# Substitutions in a minibinder against Ribonuclease Z

The target is Ribonuclease Z from Oscillospiraceae, possibly a single domain of it.

Target sequence: MNLIVVLDDRNGMLFNHRRQSRDRVLTDRILEISGGKLTVDSYTAELFDKTSADLQICANPLLTAKQGDWCFLETLSPAPVVQKIEKLVVYRWNRIYPSDLKFDLDLSVMKQISTTDFAGFSHEKITEEVYLP

Starting binder sequence: SEEELREGFEVLQAYFREKGLEEPEDAALSAFVRLVHEAFRADGEPLTPERFRIFLRDQFDNDPDYTPEEFIAEVQ

Predicted complex (target, then binder):
């Protein structure tokens, strides 16, 4: 699977069962890189207009996503299924938010193949980083 | 620190007042500030007024499906 995550400066993913932030420029970019087809849970599905995205909605996107599928993950650690990752795309808010769920994969053992900064709608800078296992 | 908690409470209370929102009880506001402070402290980061204002904006102002009073009520 190709995995997408969004992290704060302390690798935070979530706070009190809710995403730390949202940004429609980032949402549009996620649809662009995935070709408009995403495997997501029902919470994450609410970020997308159903007329703009082909969503595979399931309880656990990490278990449902197949080879070549794009998975956008907000609510779980991908550590149990790290071997399934074909490409990892990390978005960074460039903020320090409160967090109670951390992204815990070791990026130092992956090959970073690109990094790109862009302006969000409500975030001055969002950073896209692409990794291969 | 107790000063970080006090400043955080003032920021959260001001946020509700500036938005014209119905203020939760002081106990609910305090509990939410403690939860935020604990999350920052776990990362070795101070809870500052600026960081908290940015978080409140980024969490609530851009999410039509989410209201601050509901989120704070869920903490209790």
């Amino acid at each position: 699977m190709n995995l997408i995550v969004v992290l704060d400066d302390r690798n935070g993913m979530l706070f009190n069962h809710r995403r730390q932030s949202r940004d429609r420029v980032l949402t549009d970019r996620i649809l662009e890189i995935s070709g408009g087809k995403l495997t997501v849970d029902s919470y994450t599905a609410e970020l997308f207009d159903k007329t703009s995205a082909d969503l595979q909605i399931c309880a656990n996107p990490l278990l449902t996503a197949k080879q070549g599928d794009w998975c956008f993950l907000e609510t779980l650690s991908p550590a149990p299924v790290v071997q399934k990752i074909e490409k990892l795309v990390v978005y960074r808010w460039n903020r320090i938010y409160p967090s109670d769920l951390k992204f815990d994969l070791d990026l130092s053992v992956m090959k970073q193949i690109s990094t790109t900064d862009f302006a969000g709608f409500s975030h001055e800078k969002i950073t896209e980083e692409v990794y291969l296992p | 620190s107790e000063e970080e908690l006090r400043e955080g409470f003032e920021v959260l209370q001001a946020y509700f007042r500036e938005k014209g929102l119905e203020e939760p009880e002081d106990a609910a506001l305090s509990a939410f500030v403690r939860l935020v402070h604990e999350a920052f402290r776990a990362d070795g980061e101070p809870l500052t007024p600026e960081r908290f204002r940015i978080f409140l904006r980024d969490q609530f102002d851009n999410d039509p499906d989410y209201t601050p009073e509901e989120f704070i009520a869920e903490v209790q």

Every structure and binding effect here, however plausible, is computed rather than measured.

## Step 1: Asp58→Ile and Glu74→Val

Q: What happens when two of the binder's acidic residues become hydrophobic?

A: Asp58→Ile with Glu74→Val is predicted to be strongly deleterious. Originally, Asp58 in helix 3 forms a salt bridge with target Arg95 and hydrogen bonds with Ser21 and Tyr97, while Glu74 in helix 4 pairs with target Arg18. Neither replacement can form a salt bridge, and the variant cannot be placed reliably on the target. The starting design remains the parent sequence, meaning the best so far.

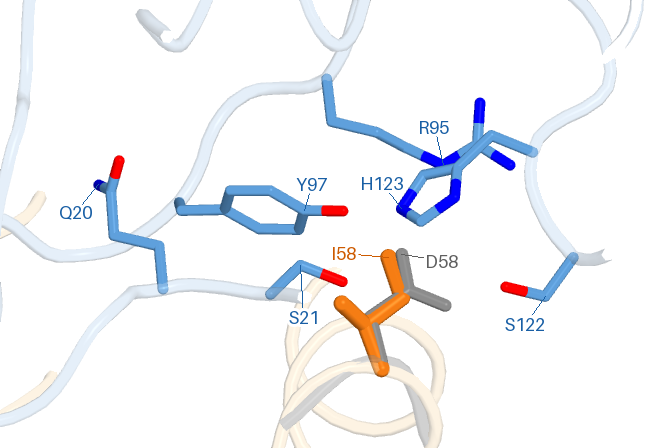
Asp58→Ile overlaid on the parent's pose near target Ser21, Arg95 and Tyr97, with the old side chain gray, the new one orange and target residues blue. Each close-up shows one of several predicted models, with close polar atoms joined by dashes; the description keeps to bonds found in a majority of the models.

## Step 2: Phe40→Ala and Ile54→Glu

Q: How does the binder fare with Phe40→Ala in helix 2 and Ile54→Glu in helix 3?

A: It is predicted to bind much worse. Phe40 lies against target Ile96, Tyr97 and Pro98, whereas alanine makes no lasting contact. Glu54 gains a salt bridge with target Arg95, which isoleucine only grazes. That ion pair may not repay the lost hydrophobic contact, or the glutamate may itself be costly. The parent sequence stays.

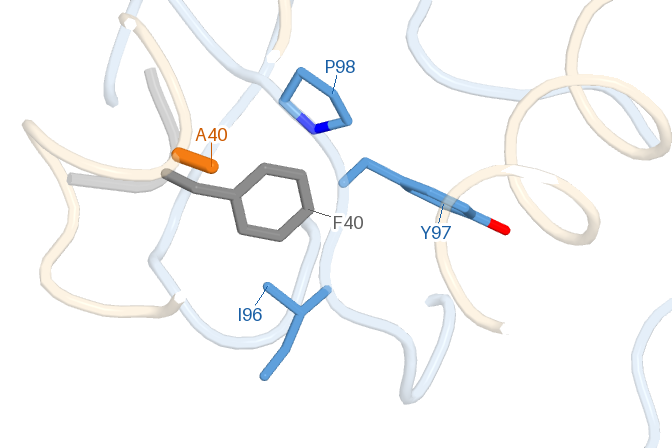
Phe40→Ala beside target Ile96, Tyr97 and Pro98.

## Step 3: Asp43→Trp and Ile54→Tyr

Q: What comes of placing aromatic rings at binder positions 43 and 54?

A: Asp43→Trp with Ile54→Tyr is expected to hurt badly. Asp43, in helix 2, rests against target Arg10 and forms a salt bridge with Lys102; Ile54 just brushes target Arg95 and Tyr97. Tryptophan removes a complementary charge, and either ring could crowd the interface. No dependable bound structure emerges to tell these explanations apart, and both substitutions are dropped.

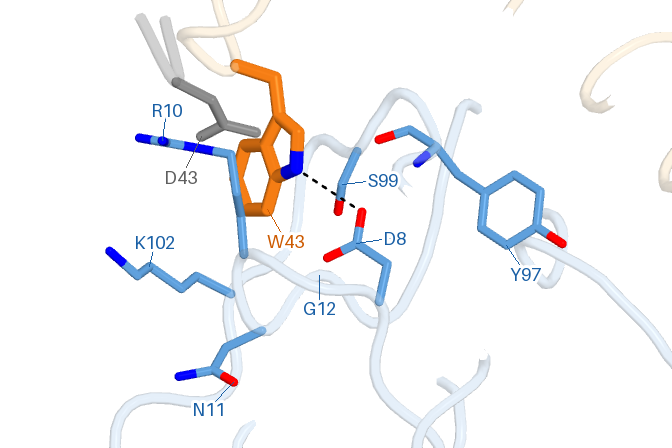
Asp43→Trp among target residues including Arg10, Ser99 and Lys102.

## Step 4: Ala39→Ser and Phe40→Leu

Q: How do these neighboring substitutions in helix 2 affect binding?

A: Ala39→Ser with Phe40→Leu is predicted to be neutral. Serine keeps alanine's contacts with target Phe15 and Pro98. Leucine reaches only Pro98, but binder Arg51 now meets target Ile96, perhaps compensating. The ring at position 40 appears dispensable when a sizeable hydrophobic side chain remains. The parent sequence is unchanged.

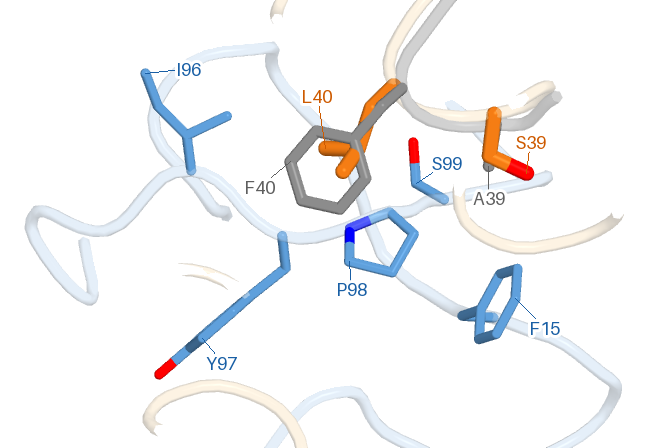
Ala39→Ser and Phe40→Leu near target Phe15, Ile96, Tyr97 and Pro98.

## Step 5: Tyr66→Ile

Q: What does Tyr66→Ile do in the binder's loop between helices 3 and 4?

A: It is predicted to improve binding. Both side chains lean on target Arg18, so the visible differences lie mostly nearby. Binder Asp65 gains a salt bridge with Arg18, and Asp63 a hydrogen bond to the target's Arg24 backbone, although binder Asn62 trades a hydrogen bond with Ser122 for packing. The smaller side chain may let the loop settle more comfortably against this basic surface. The Ile66 variant becomes the parent sequence.

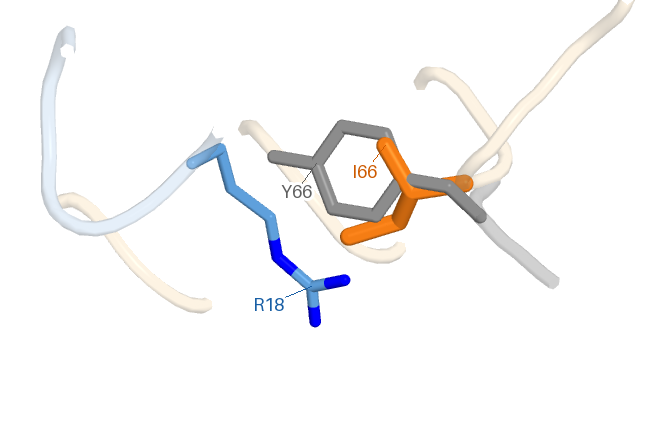
Tyr66→Ile next to target Arg18.

## Step 6: Ala39→Asn

Q: What follows from putting an amide at position 39 in helix 2?

A: Ala39→Asn leaves predicted binding about the same. Asparagine keeps the contacts with target Phe15 and Pro98, reaches Ser99 and hydrogen-bonds to the Asp100 backbone. Shedding water from the amide may cost as much as the new bond returns. The parent sequence keeps Ala39.

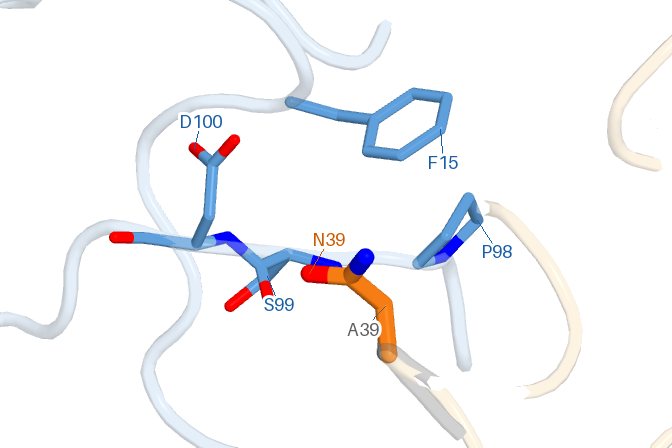
Ala39→Asn near target Phe15, Pro98, Ser99 and Asp100.

## Step 7: Gln59→Val

Q: How does valine compare with glutamine at position 59 in helix 3?

A: Gln59→Val is predicted to weaken binding. Glutamine skims the target loop from Arg18 to Ser21, and valine skims only Arg19 and Gln20. The binder also loses the Asp63 and Asp65 interactions gained in step 5. Valine branches close to the backbone, which suits helices poorly and may disturb the adjoining loop. It is not retained.

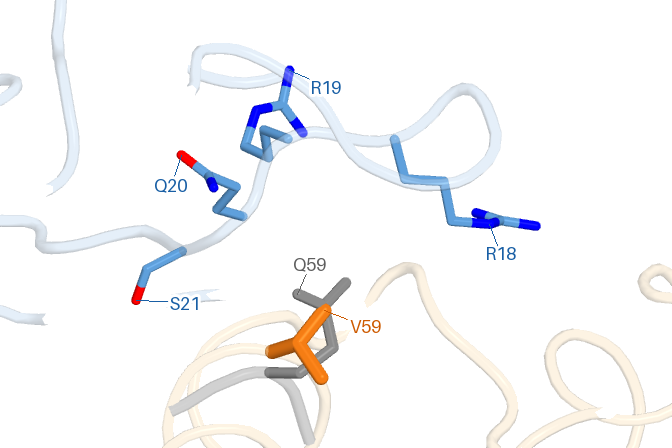
Gln59→Val facing target Arg18, Arg19, Gln20 and Ser21.

## Step 8: Phe40→Tyr

Q: What is the effect of adding a hydroxyl to the binder's ring at position 40?

A: The predicted effect of Phe40→Tyr is neutral. Tyrosine preserves the packing against target Ile96, Tyr97 and Pro98 and adds a hydrogen bond to the Ile96 backbone. That bond may simply replace one made with water. Phe40 stays in the parent sequence.

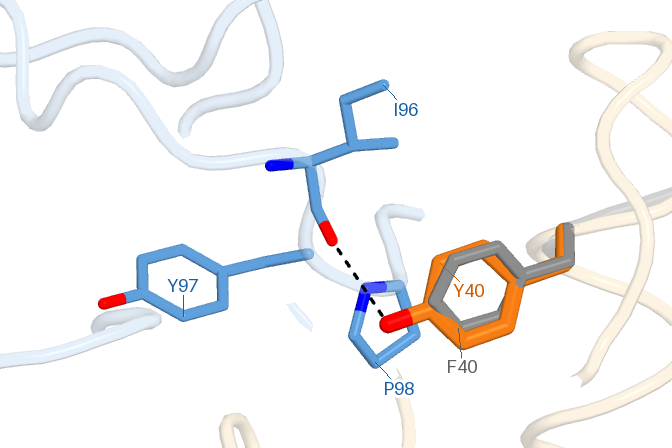
Phe40→Tyr alongside target Ile96, Tyr97 and Pro98.

## Step 9: Pro49→Ile and Ile66→Phe

Q: What happens with Pro49→Ile in helix 3 and Ile66→Phe in the following loop?

A: This variant is predicted to bind worse. Position 49 stays clear of the target with either residue. Phe66 still touches target Arg18, but the neighboring Asp63 and Asp65 lose the interactions that arrived with Ile66. This fits the idea that a ring suits the loop less well, though losing the proline could also matter. Neither substitution is kept.

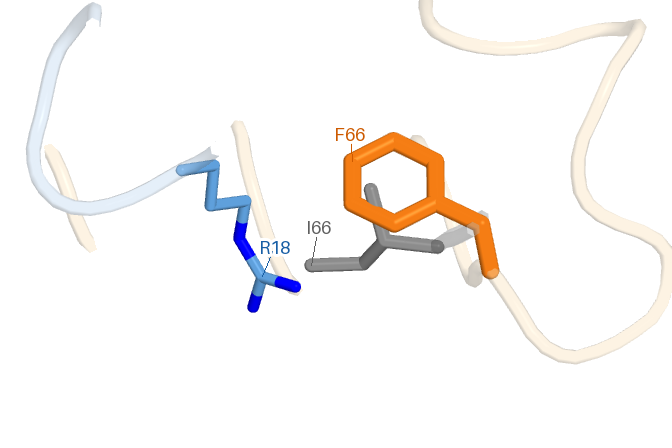
Ile66→Phe next to target Arg18.

## Step 10: Phe40→Leu and Asp58→Glu

Q: How does the binder respond to Phe40→Leu combined with Asp58→Glu?

A: The pair is predicted to impair binding severely. Leu40 again touches only target Pro98. Glu58 keeps the salt bridge with target Arg95 and hydrogen bonds with Ser21 and Tyr97, but the Ser21 bond no longer uses the binder's backbone, and binder Phe55 loses contact with Tyr97. Since Leu40 is tolerated in step 4, albeit in another background, suspicion falls on glutamate, whose extra length may displace helix 3. The parent sequence stands.

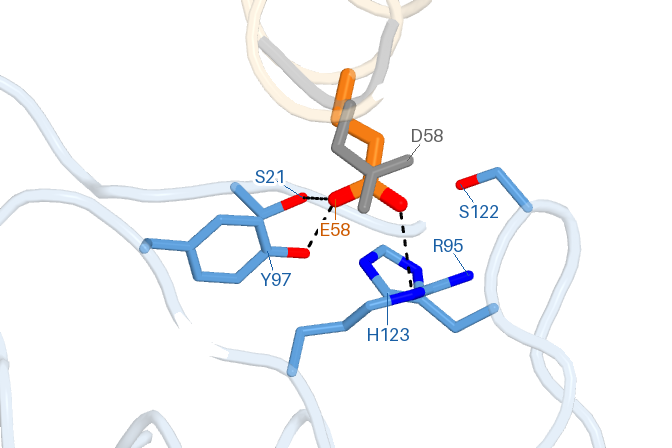
Asp58→Glu near target Ser21, Arg95 and Tyr97.

## Step 11: Phe40→Ile and Arg57→His

Q: What results from Phe40→Ile in helix 2 together with Arg57→His in helix 3?

A: Predicted binding hardly changes. Isoleucine covers target Ile96, Tyr97 and Pro98, as phenylalanine does. Histidine removes a positive charge from beside target Arg95 and lightly touches Ser122. Relieving that repulsion sounds useful, but no net gain appears, and the parent sequence is retained.

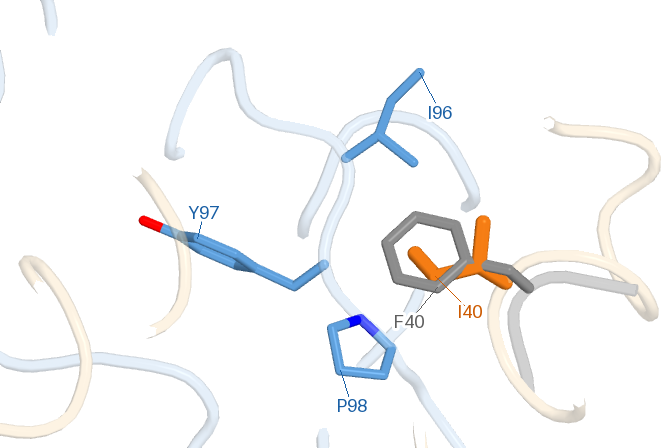
Phe40→Ile beside target Ile96, Tyr97 and Pro98.

## Step 12: Asn62→Ser

Q: What does a shorter polar side chain do at binder loop position 62?

A: Asn62→Ser is expected neither to help nor to hurt. Asparagine sits against target Ser122, with a backbone hydrogen bond to it, while serine bonds to the target's Arg22 backbone instead. One polar contact seems to stand in for another. Asn62 remains.

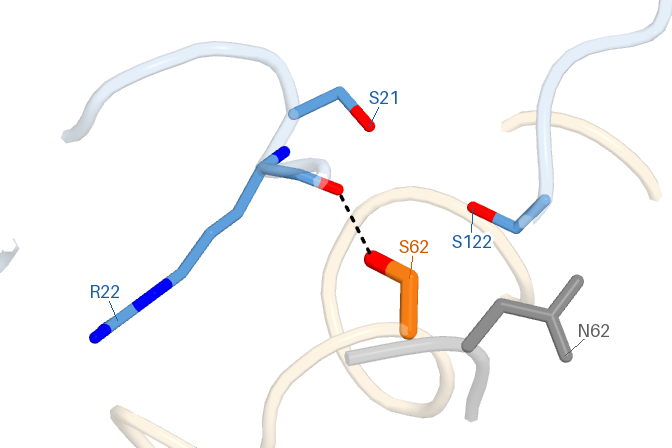
Asn62→Ser near target Ser21, Arg22 and Ser122.

## Step 13: Gln59→Ala

Q: What happens when binder position 59 is trimmed to a methyl group?

A: Gln59→Ala is predicted to be neutral. Alanine keeps only faint contact with target Gln20 and Ser21, and binder Asp65 loses its salt bridge with Arg18, so neither that bridge nor the glutamine looks essential. Alanine suits helices well, which suggests that valine's problem in step 7 is its shape. The parent sequence is unchanged.

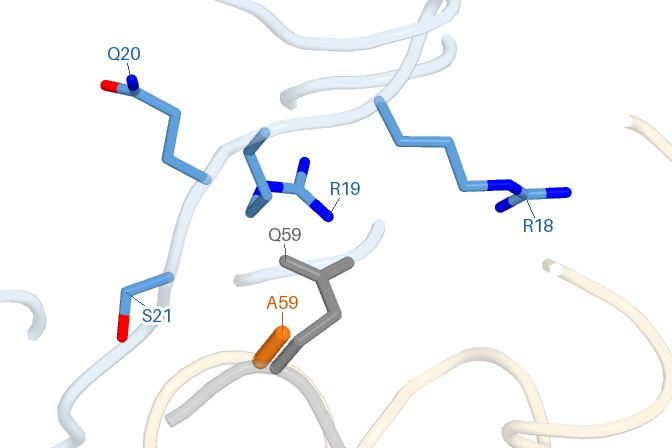
Gln59→Ala facing target Arg18, Arg19, Gln20 and Ser21.

## Step 14: Leu35→Phe and Val36→Met

Q: How do larger hydrophobic residues fare at positions 35 and 36 in helix 2?

A: Leu35→Phe with Val36→Met is expected to hurt. Both still touch target Phe15, but position 35 loses Asn16 and position 36 loses Pro98. Binder Ala39 also comes away from Pro98, and Phe55 from Tyr97. The added bulk probably props open a close-fitting surface, though the responsible residue cannot be singled out. Both substitutions are discarded.

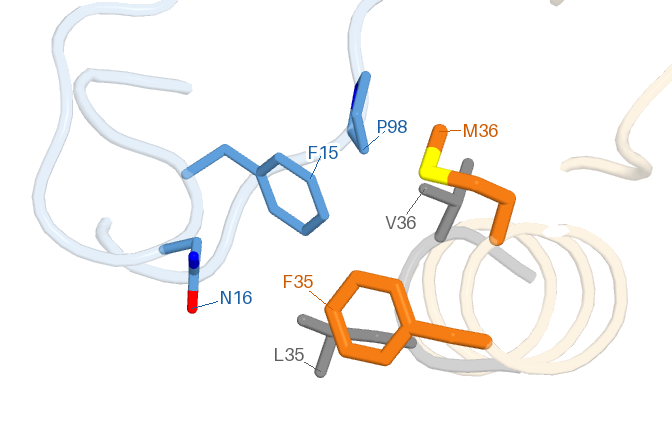
Leu35→Phe and Val36→Met near target Phe15, Asn16 and Pro98.

## Step 15: Asp58→Glu and Phe71→Tyr

Q: What comes of pairing Asp58→Glu with Phe71→Tyr in helix 4?

A: The combination is predicted to be highly deleterious. In the parent sequence, Phe71 nestles against target Phe15, Asn16 and Arg18, and Asp58 engages Ser21, Arg95 and Tyr97. The variant has no trustworthy bound arrangement, so its contacts explain nothing. Glu58 is the feature shared with step 10, but the new hydroxyl may contribute. Neither carries forward.

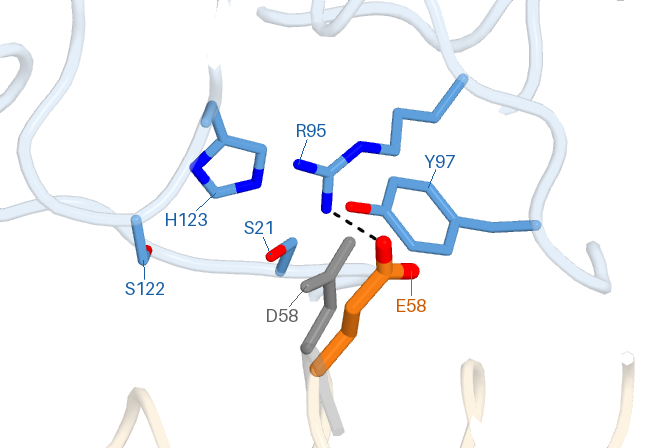
Asp58→Glu among target Ser21, Arg95, Tyr97, Ser122 and His123.

## Step 16: Asp58→Glu and Glu74→Ile

Q: And what if Asp58→Glu is accompanied by Glu74→Ile?

A: Again the binder is predicted to bind far worse, and its placement is uncertain. Isoleucine cannot keep Glu74's salt bridge with target Arg18. Still, Glu58 has now accompanied a large predicted loss with three different partners, suggesting that the site by target Arg95 and Tyr97 needs aspartate's short reach as well as its charge. The parent sequence holds.

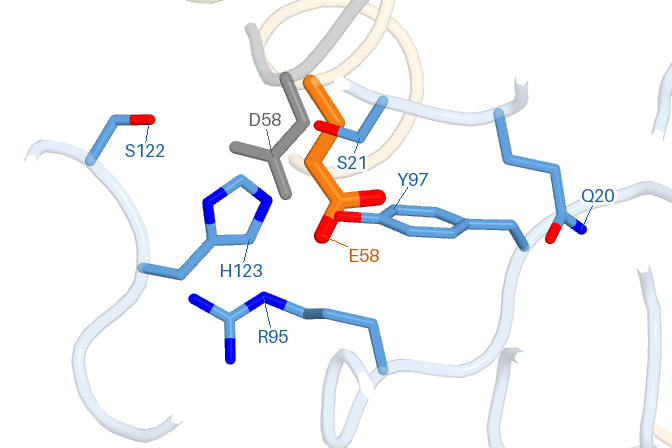
Asp58→Glu overlaid on the parent's pose near target Ser21, Arg95 and Tyr97.

## Step 17: Gln59→Met and Val75→Ile

Q: How does the binder do with Gln59→Met in helix 3 and Val75→Ile near its C-terminus?

A: Together they are predicted to strengthen binding. Methionine settles against target Arg18, which glutamine only skims; its flexible, unbranched chain suits both a helix and arginine's hydrocarbon stem. Ile75, like valine, just brushes target Asn16. The contacts point toward Met59, but neither substitution is tested alone. Both enter the parent sequence.

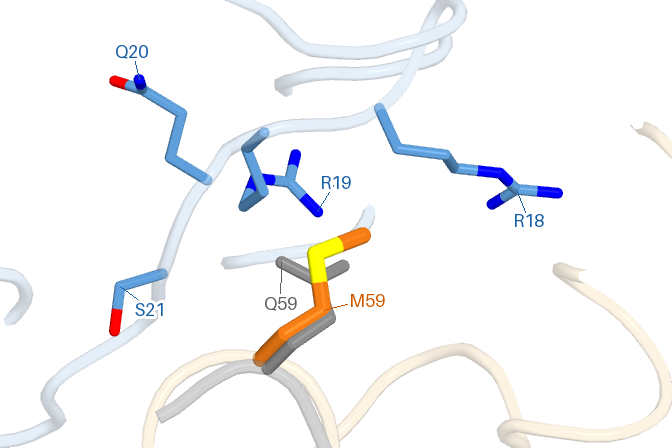
Gln59→Met facing target Arg18, Arg19, Gln20 and Ser21.

## Step 18: Val36→Ala and Arg57→Asp

Q: What is the effect of Val36→Ala in helix 2 with a charge reversal, Arg57→Asp, in helix 3?

A: The pair is predicted to be neutral. Alanine loosens the contact with target Phe15 and Pro98, while binder Phe32 now meets Phe15. Asp57 removes the like charge near target Arg95 but finds no stable partner. Both changes may be minor, or they may cancel. The parent sequence stays.

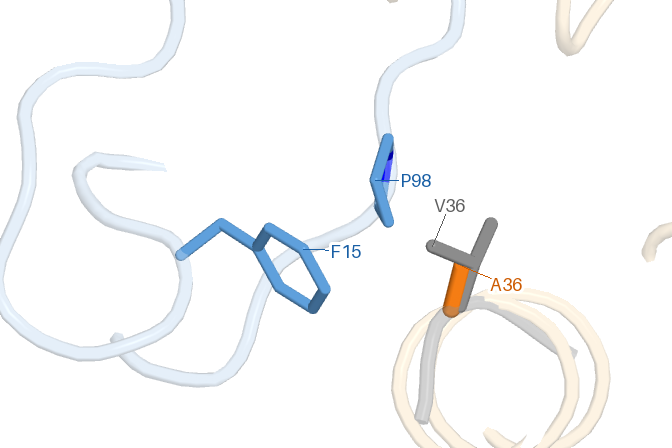
Val36→Ala near target Phe15 and Pro98.

## Step 19: Phe32→Thr and Glu74→Asp

Q: What happens when Phe32→Thr in helix 2 is combined with Glu74→Asp in helix 4?

A: The variant is predicted to bind about as well as the parent sequence. Threonine gives up a marginal contact with target Phe15, and the shorter Asp74 loses the salt bridge with target Arg18. That bridge thus looks dispensable here, which adds to the suspicion on position 58 in steps 1 and 16. Neither substitution is adopted.

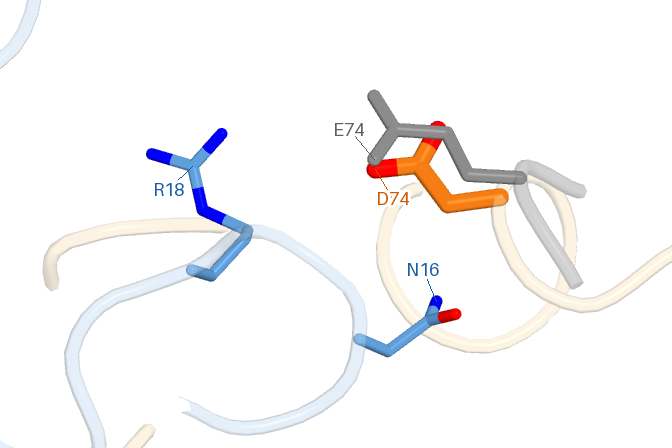
Glu74→Asp near target Asn16 and Arg18.

## The resulting design

The best design overall comes from step 17 and carries Gln59→Met, Tyr66→Ile and Val75→Ile. It is predicted to bind better than the starting design, with a confidently modelled interface.

Final binder sequence: SEEELREGFEVLQAYFREKGLEEPEDAALSAFVRLVHEAFRADGEPLTPERFRIFLRDMFDNDPDITPEEFIAEIQ

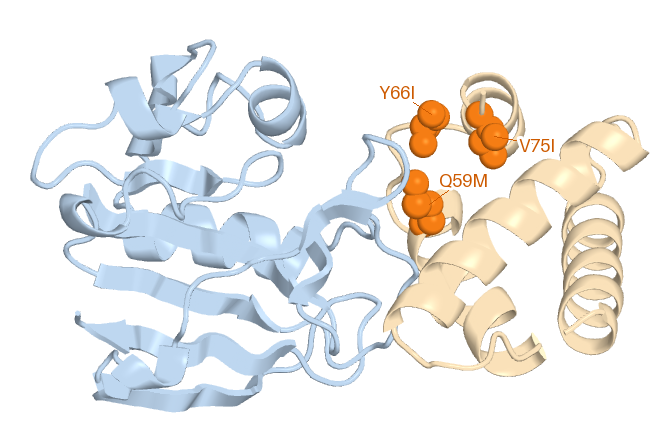
The final complex, with the target pale blue, the binder pale orange and the side chains that differ from the start as orange spheres.

## What this target wants from a binder

The predictions favor a snug hydrophobic face over target Phe15 and Ile96 to Pro98, supplied by binder Leu35, Val36, Ala39, Phe40, Phe55 and Phe71. Position 40 accepts Phe, Tyr, Ile or Leu, and position 39 tolerates Ser or Asn. Enlarging 35 and 36 together is disfavored, as is Ala40 combined with Glu54.

Around that face, the models place acidic residues opposite the target's basic ones: Asp43 and Glu45 by Arg10 and Lys102, and Asp58 by Arg95. Aspartate at 58 looks especially worth keeping, since every variant replacing it is predicted to bind far worse, although each carries a second substitution. Trp43 paired with Tyr54 is also best avoided.

Near target Arg18, the predictions favor nonaromatic hydrophobic side chains: Ile at 66 and Met at 59, the latter tested only with Ile75. They disfavor Val at 59. An added hydrogen bond at 39 or 40, or removal of the positive charge at 57, brings no predicted gain in the variants tried.